# Editing a nanobody against a DUF3168 domain-containing protein

The binder covers two helical stretches of a DUF3168 domain-containing protein and the loops beside them. This surface combines hydrophobic leucines with small polar residues, charged side chains and exposed backbone.

Target: MTNLPEVNVRNILKNSKALVSLMDSIRGQSLAIMPIYTFAIPEDYQKNESNPVIRVTPVPKEDAHYADNERFLVDTFVQVDFWINKKDTSGLALMQDLIYQELHKNGYERYQPERSIDPDYTEQIMVTGLFRGRIYNEQS

Starting nanobody: EVQLVESGGGLVQTGDSLRLSCAASGSLGSNYLMAWFRQAPGKQRELVARVFSGSGPYYADFAKVRFTISRDTAKQTVYLQMSSLRPEDTAVYYCAVFTSIGAYWGQGTQVTVSS

Structure prediction before any mutation:
């Protein structure tokens, strides 16, 4: 049995000491709760002092492959967003690269270019990456 | 492969200064972050200071007045000048380098400040 794709990805990222240490280094402190969430960022962490934070959401899309009338292989899709303060944009590429490296090591591939979004009147930038993973069902 | 060599720690008295050094071997690429962390016994590791390849330094609140981070890009070396040392600065100090492909840590250098 496997976890939901967004939970798998969140677990991969939160277990990366390199990524977590980079996030703490950019923020200037560790947070009591790991700032990598599924679906929604808690209200207490929706402030610039918490950045960078990561959100993982599922993309509502699934490609299944069958063998012997059973699901053998499923392509799943997740969206990985992070927020970084404009004053810290020197760290933006490192965040993108480490997220990519950790997911790539675990069988997730980026399938669309990452995008930076600079919302008006905010001191932060949102960066979105789209990733595809494969889940194998090994039945005997 | 990136390797880090730290030096400059030691036993000093309250009010003394120390300069820590950390030299990186291997290729860091064009975009990297060098940082100093510290860990006192029984406490969590905490950021002291950091510097990006292309931007100025950042300091934790406790370090802003007394510590200075600097670097020599040609030698791939980062320094931490610590002044007016206090017993609460006693910790193992770690150098870290974050690159596009990973993070690398030194083995740590002990700083002990006696009263």

All structures and binding outcomes here are computed, not measured. Residues are numbered sequentially along each chain, not by an antibody scheme. Each candidate is made from, and compared with, the best design so far, called the incumbent. All edits are to the binder, whose binding loops are CDR1, CDR2 and CDR3.

## L33N

For L33N, the predicted verdict is a large loss. Leu33 in CDR1 lightly touches target Leu22, Ser25 and Leu94, whereas the variant cannot be placed reliably. A polar amide probably suits this leucine-lined spot poorly. Leu33 stays.

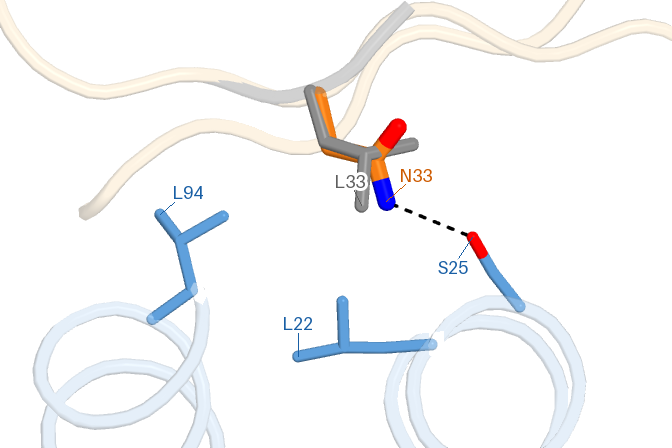
L33N beside target Leu22, Ser25 and Leu94, with the old side chain gray, the new one orange and target residues blue. Each close-up shows one of several predicted models, with close polar atoms joined by dashes; a bond that most other predictions lack is treated as absent in the text.

## N31R+S55Q+G102S

Once N31R+S55Q+G102S is applied, the binder is predicted to bind far more loosely. In the incumbent, Asn31 rests against target Leu94, Ser55 hydrogen-bonds to target Ser90, and Gly102 grazes target Leu98. The variant has no dependable pose and is dropped. Every replacement is larger, so crowding is plausible, but no single edit can be blamed.

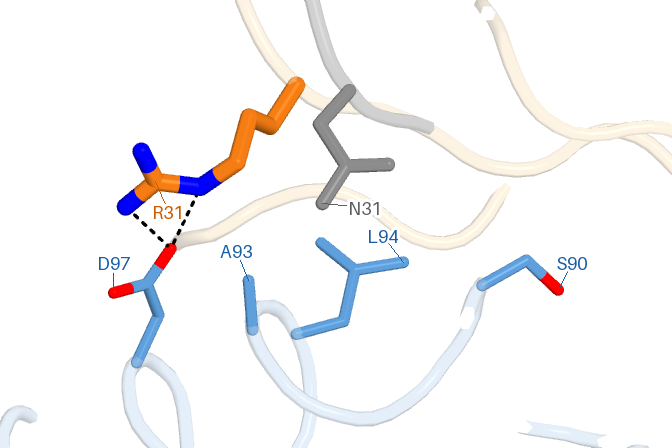
N31R beside target Ser90, Ala93, Leu94 and Asp97.

## F98S

F98S leaves predicted binding about equally strong. Phe98 in CDR3 packs against target Ser21 and Leu22; serine only brushes these and target Leu94. Binder Leu47 also loses its packing against target Ser25. The ring seems dispensable here, though the contacts do not explain why. The incumbent keeps Phe98.

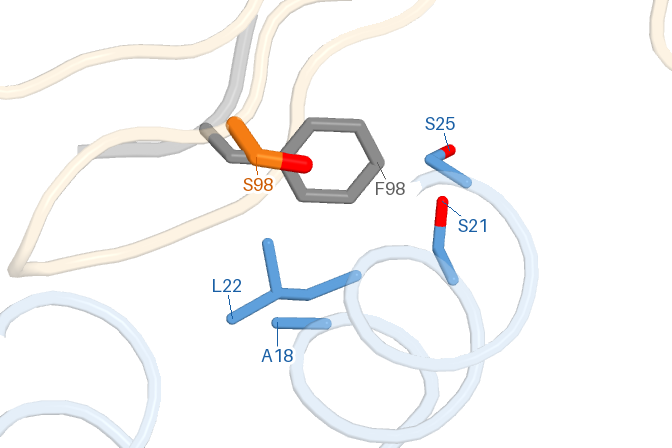
F98S beside target Ala18, Ser21, Leu22 and Ser25.

## S100N

On evaluation, S100N is predicted to bind more weakly than the incumbent. Both serine and asparagine at this CDR3 position lie against target Asp97, so the contacts offer no explanation. Ser100 stays.

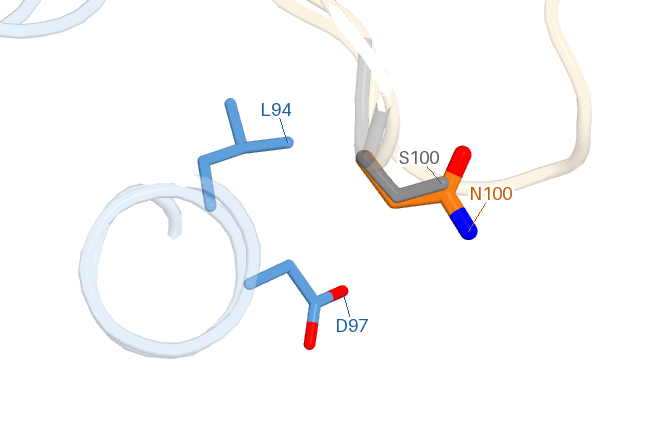
S100N beside target Leu94 and Asp97.

## R50A+F98Y+I101R

R50A+F98Y+I101R appears to impair modelled binding severely. Arg50 in CDR2 forms a salt bridge with target Asp88 and hydrogen-bonds to the backbone of target Ser25 and Ile26. An alanine side chain can do neither. The other edits add a hydroxyl near target Leu22 and a charge near target Leu98. Any of these could explain why no reliable pose emerges, and none is kept.

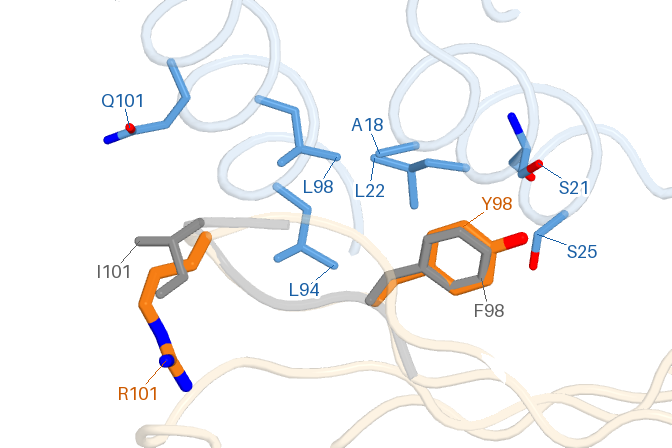
F98Y and I101R laid onto the earlier design's pose, near target Ser21, Leu22, Leu98 and Gln101.

## T99K

The predicted affinity of T99K comes out far behind the incumbent's. Thr99 in CDR3 skims target Leu94 and Leu98, and the variant cannot be positioned with confidence. A long, charged side chain probably fits badly beside these leucines. Thr99 stays.

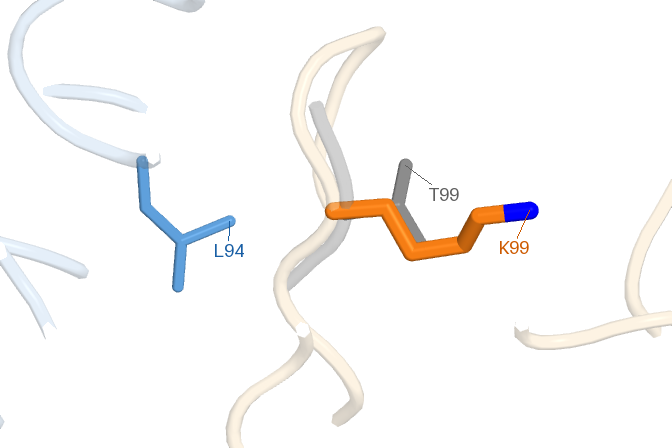
T99K beside target Leu94.

## Y32G+R50Y

For Y32G+R50Y, the computed verdict is a large loss. Glycine removes a CDR1 ring that grazes target Leu94 and may loosen the loop. Tyrosine cannot reproduce the salt bridge from binder Arg50 to target Asp88. Either change could account for the uncertain placement, and the pair is discarded.

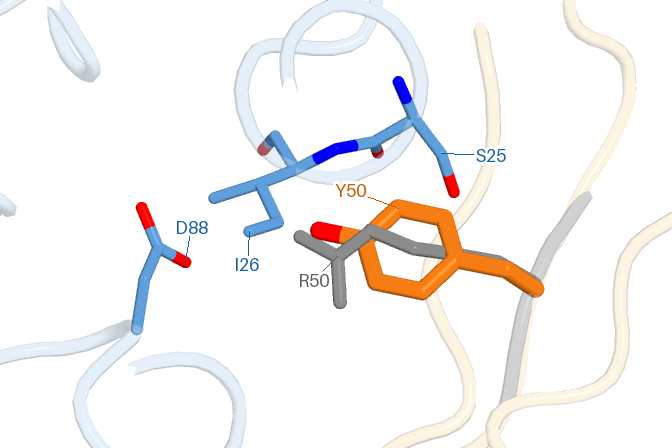
R50Y laid onto the earlier design's pose, near target Ser25, Ile26 and Asp88.

## S55T+T99R

With S55T+T99R in place, the binder is expected to bind much more loosely. Threonine adds a methyl group where binder Ser55 hydrogen-bonds to target Ser90, and arginine brings charge toward target Leu94 and Leu98. No trustworthy pose results. The parallel with T99K points to arginine without clearing S55T. The incumbent stands.

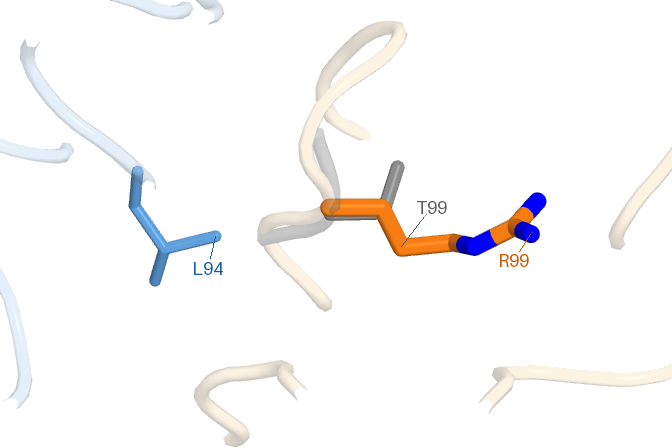
T99R beside target Leu94.

## N31M+L33T+F98N

N31M+L33T+F98N leaves a far weaker predicted binder. Methionine replaces an amide lying against target Leu94, while the other edits make two hydrophobic neighbors of target Leu22 polar. The variant's placement is unresolved, and it is dropped. Losing binder Leu33 is a plausible cause, given L33N, but is not isolated here.

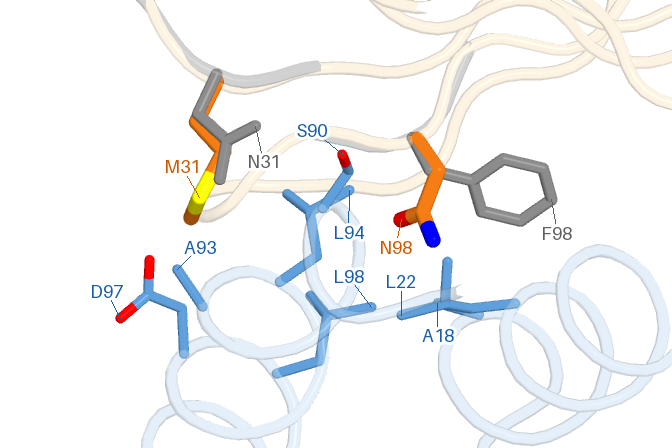
F98N and N31M laid onto the earlier design's pose, near target Ala18, Leu22, Leu94 and Asp97.

## F52Y+T99I

On evaluation, F52Y+T99I is predicted to bind more strongly than the incumbent, which it replaces. Phe52 in CDR2 lies against target Ser90, Gly91 and Leu94; tyrosine keeps the first two contacts. Binder Ile99, like threonine, only skims target Leu94 and Leu98, and binder Arg50 stops packing against target Ile26. The new hydroxyl may suit the polar backbone nearby, or isoleucine the leucines, but the contacts do not settle the cause.

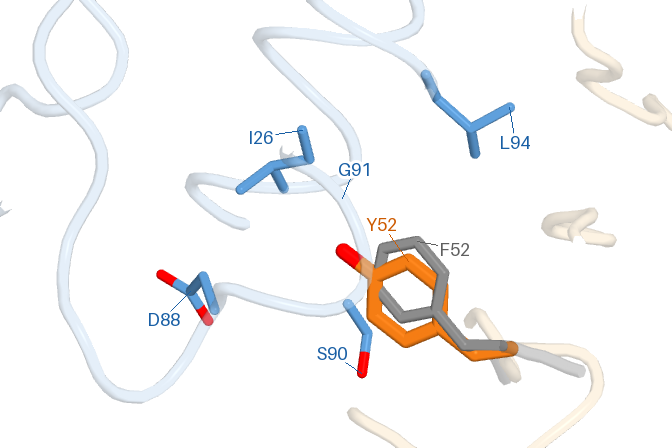
F52Y beside target Asp88, Ser90, Gly91 and Leu94.

## I99T+I101L+A103G

I99T+I101L+A103G appears to improve modelled binding, and all three edits carry forward. Position 99 returns to threonine with the same light contacts, so isoleucine is not required. Binder Leu101 grazes target Leu98 and Gln101, as Ile101 does. Gly103 gives up alanine's packing against target Ala18, which binder Phe98 takes up, while binder Asn31 regains packing against target Leu94. Removing the methyl group may let CDR3 settle differently, though the edits are not separated.

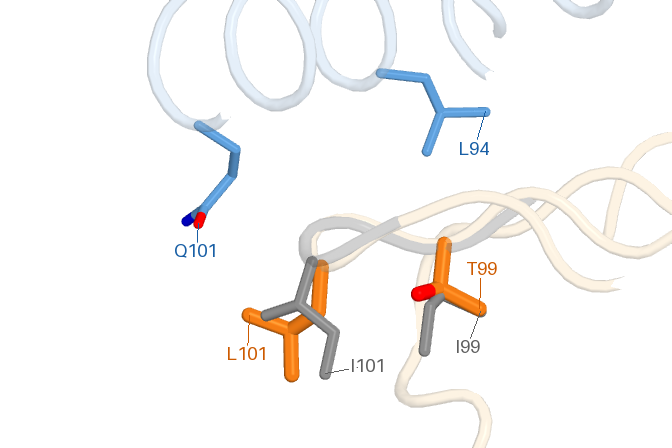
I99T and I101L beside target Leu94 and Gln101.

## Y58K

The predicted affinity of Y58K comes out ahead, making it the incumbent. Tyr58 in CDR2 rests on target Gly28. Lysine keeps that contact, packs against target Arg27 and hydrogen-bonds to its backbone. A flexible donor seems to suit this loop despite the like charge of target Lys87 nearby.

Elsewhere, binder Phe37 gains packing against target Ser21, and binder Leu47 meets target Asp24 and forms a backbone hydrogen bond to target Ser30. Binder Ser55 loses its bond to target Ser90.

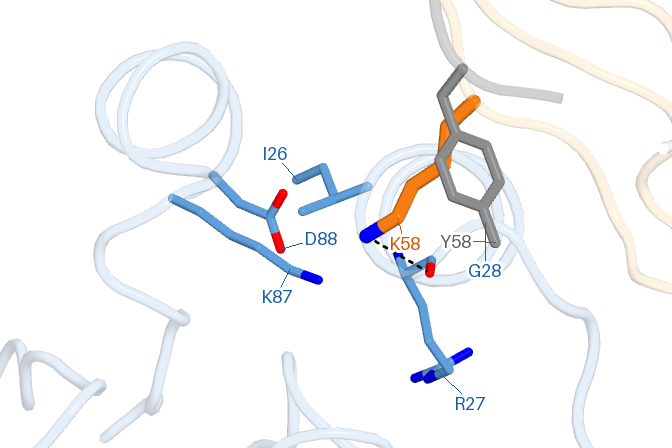
Y58K beside target Arg27, Gly28 and Lys87.

## Y59R+G102V

For Y59R+G102V, the predicted verdict is a loss. Arginine in CDR2 brushes target Gly28 just as tyrosine does, while valine in CDR3 loses glycine's light contact with target Leu98. These small differences explain little, although a branched residue could restrict the loop. Neither edit is kept.

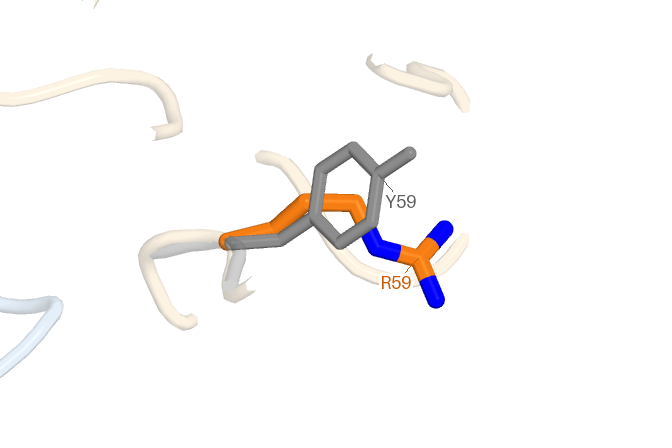
Y59R, with no target residue close enough to be drawn.

## F98D

Once F98D is introduced, the binder is predicted to bind far more loosely. In the incumbent, Phe98 covers target Ala18, Ser21 and Leu22; the variant finds no convincing pose. Because serine is tolerated in the starting design, burying a negative charge is a likelier cause than losing the ring. Phe98 stays.

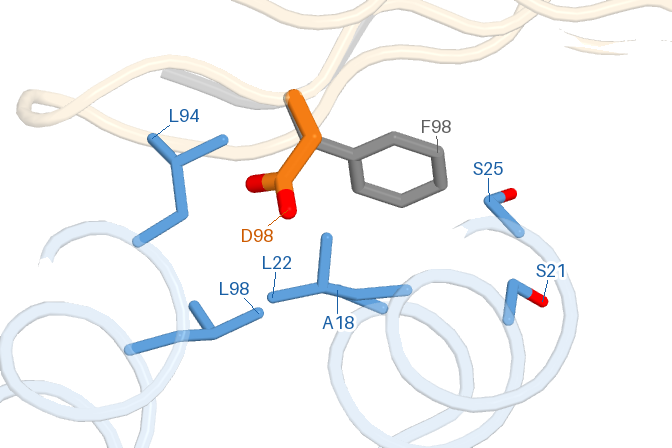
F98D laid onto the earlier design's pose, near target Ala18, Ser21 and Leu22.

## S100I+L101Y

S100I+L101Y leaves a much weaker predicted binder and is discarded. Ile100 retains serine's packing against target Asp97. Both new residues make backbone hydrogen bonds to target Gln101, which binder Leu101 only grazes, and binder Leu47 loses its packing against target Asp24. These contacts do not account for so large a loss. Together with S100N, the result suggests that position 100 may prefer a small residue.

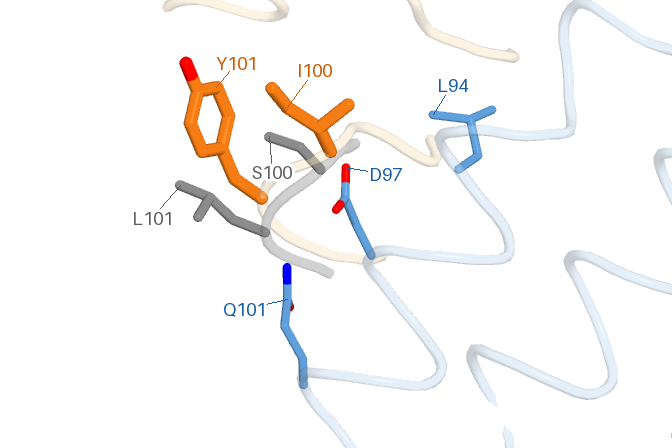
S100I and L101Y beside target Leu94, Asp97 and Gln101.

## G54P+P57T+G102S

On evaluation, G54P+P57T+G102S is predicted to bind about as strongly as the incumbent, which stays. CDR2 positions 54 and 57 make no consistent target contact before or after. Ser102 keeps glycine's light touch on target Leu98 and also brushes target Ala18. Binder Lys58 gains a hydrogen bond to the backbone of target Ile26 but stops packing against target Arg27, and binder Leu47 no longer packs against target Asp24. These changes may offset one another.

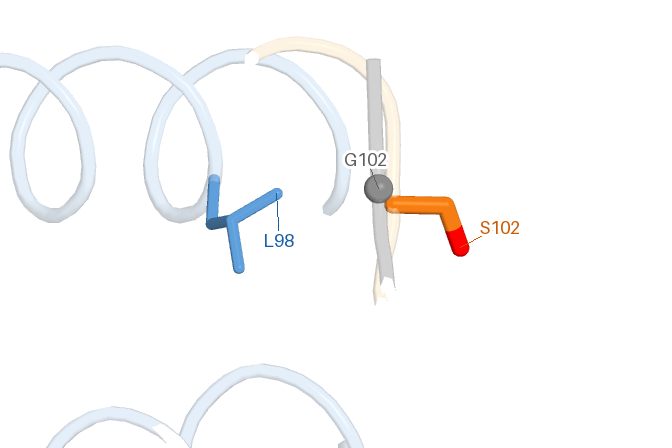
G102S beside target Leu98.

## Y52F+Y59D

Y52F+Y59D appears to impair modelled binding and is not kept. In the incumbent, Tyr52 hydrogen-bonds to the backbone of target Gly91; phenylalanine preserves the packing but loses that bond. Asp59 trades tyrosine's light contact with target Gly28 for a hydrogen bond to target Ser90, and binder Phe62 settles against target Gly28.

Binder Leu47 loses its packing against target Asp24 and its bond to target Ser30, and binder Arg50 loses its bond to target Ile26. The missing hydroxyl may matter, but so may a shift caused by aspartate.

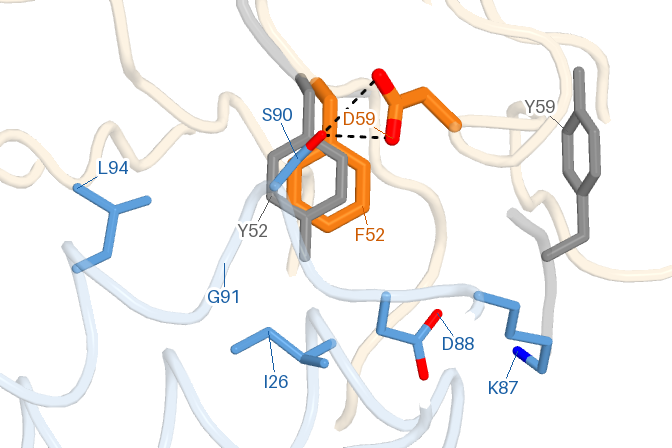
Y52F and Y59D beside target Ile26, Asp88, Ser90 and Gly91.

## F52Y+Y58K+I101L+A103G

The best design overall carries F52Y+Y58K+I101L+A103G. It is predicted to bind far better than the starting nanobody, with a confidently modelled interface.

Final nanobody: EVQLVESGGGLVQTGDSLRLSCAASGSLGSNYLMAWFRQAPGKQRELVARVYSGSGPKYADFAKVRFTISRDTAKQTVYLQMSSLRPEDTAVYYCAVFTSLGGYWGQGTQVTVSS

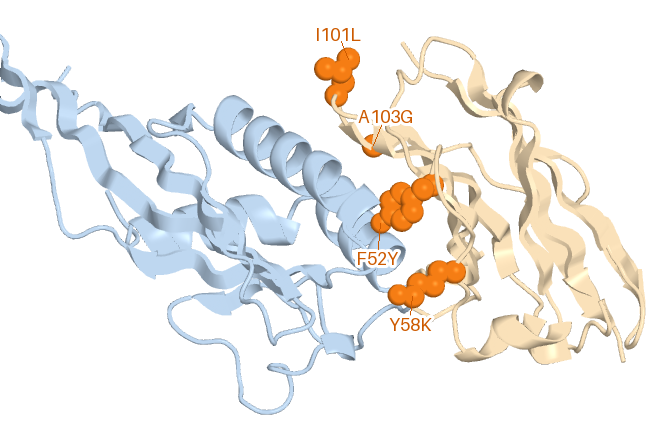
The final complex, with the target pale blue, the binder pale orange and side chains that differ from the start as orange spheres.

Around the target's loops and adjoining helix ends, the predictions favor CDR2 side chains that donate hydrogen bonds to backbone. These are binder Lys58, Tyr52 and Arg50, the last also pairing with target Asp88. Only Lys58 is supported by an isolated edit. Binder framework residues Phe37, Leu47 and Trp105 supply hydrophobic packing alongside them.

Over the helices, the predictions favor uncharged binder residues: hydrophobic Leu33, threonine or isoleucine at 99, and small Ser100. Binder Phe98 packs here, although serine is tolerated in the starting design, and Leu101 and Gly103 are favored as part of a combined change. The predictions argue against a polar residue at 33, a negative charge at 98, a long positive side chain at 99, added bulk at 100 and, less certainly, replacing Arg50.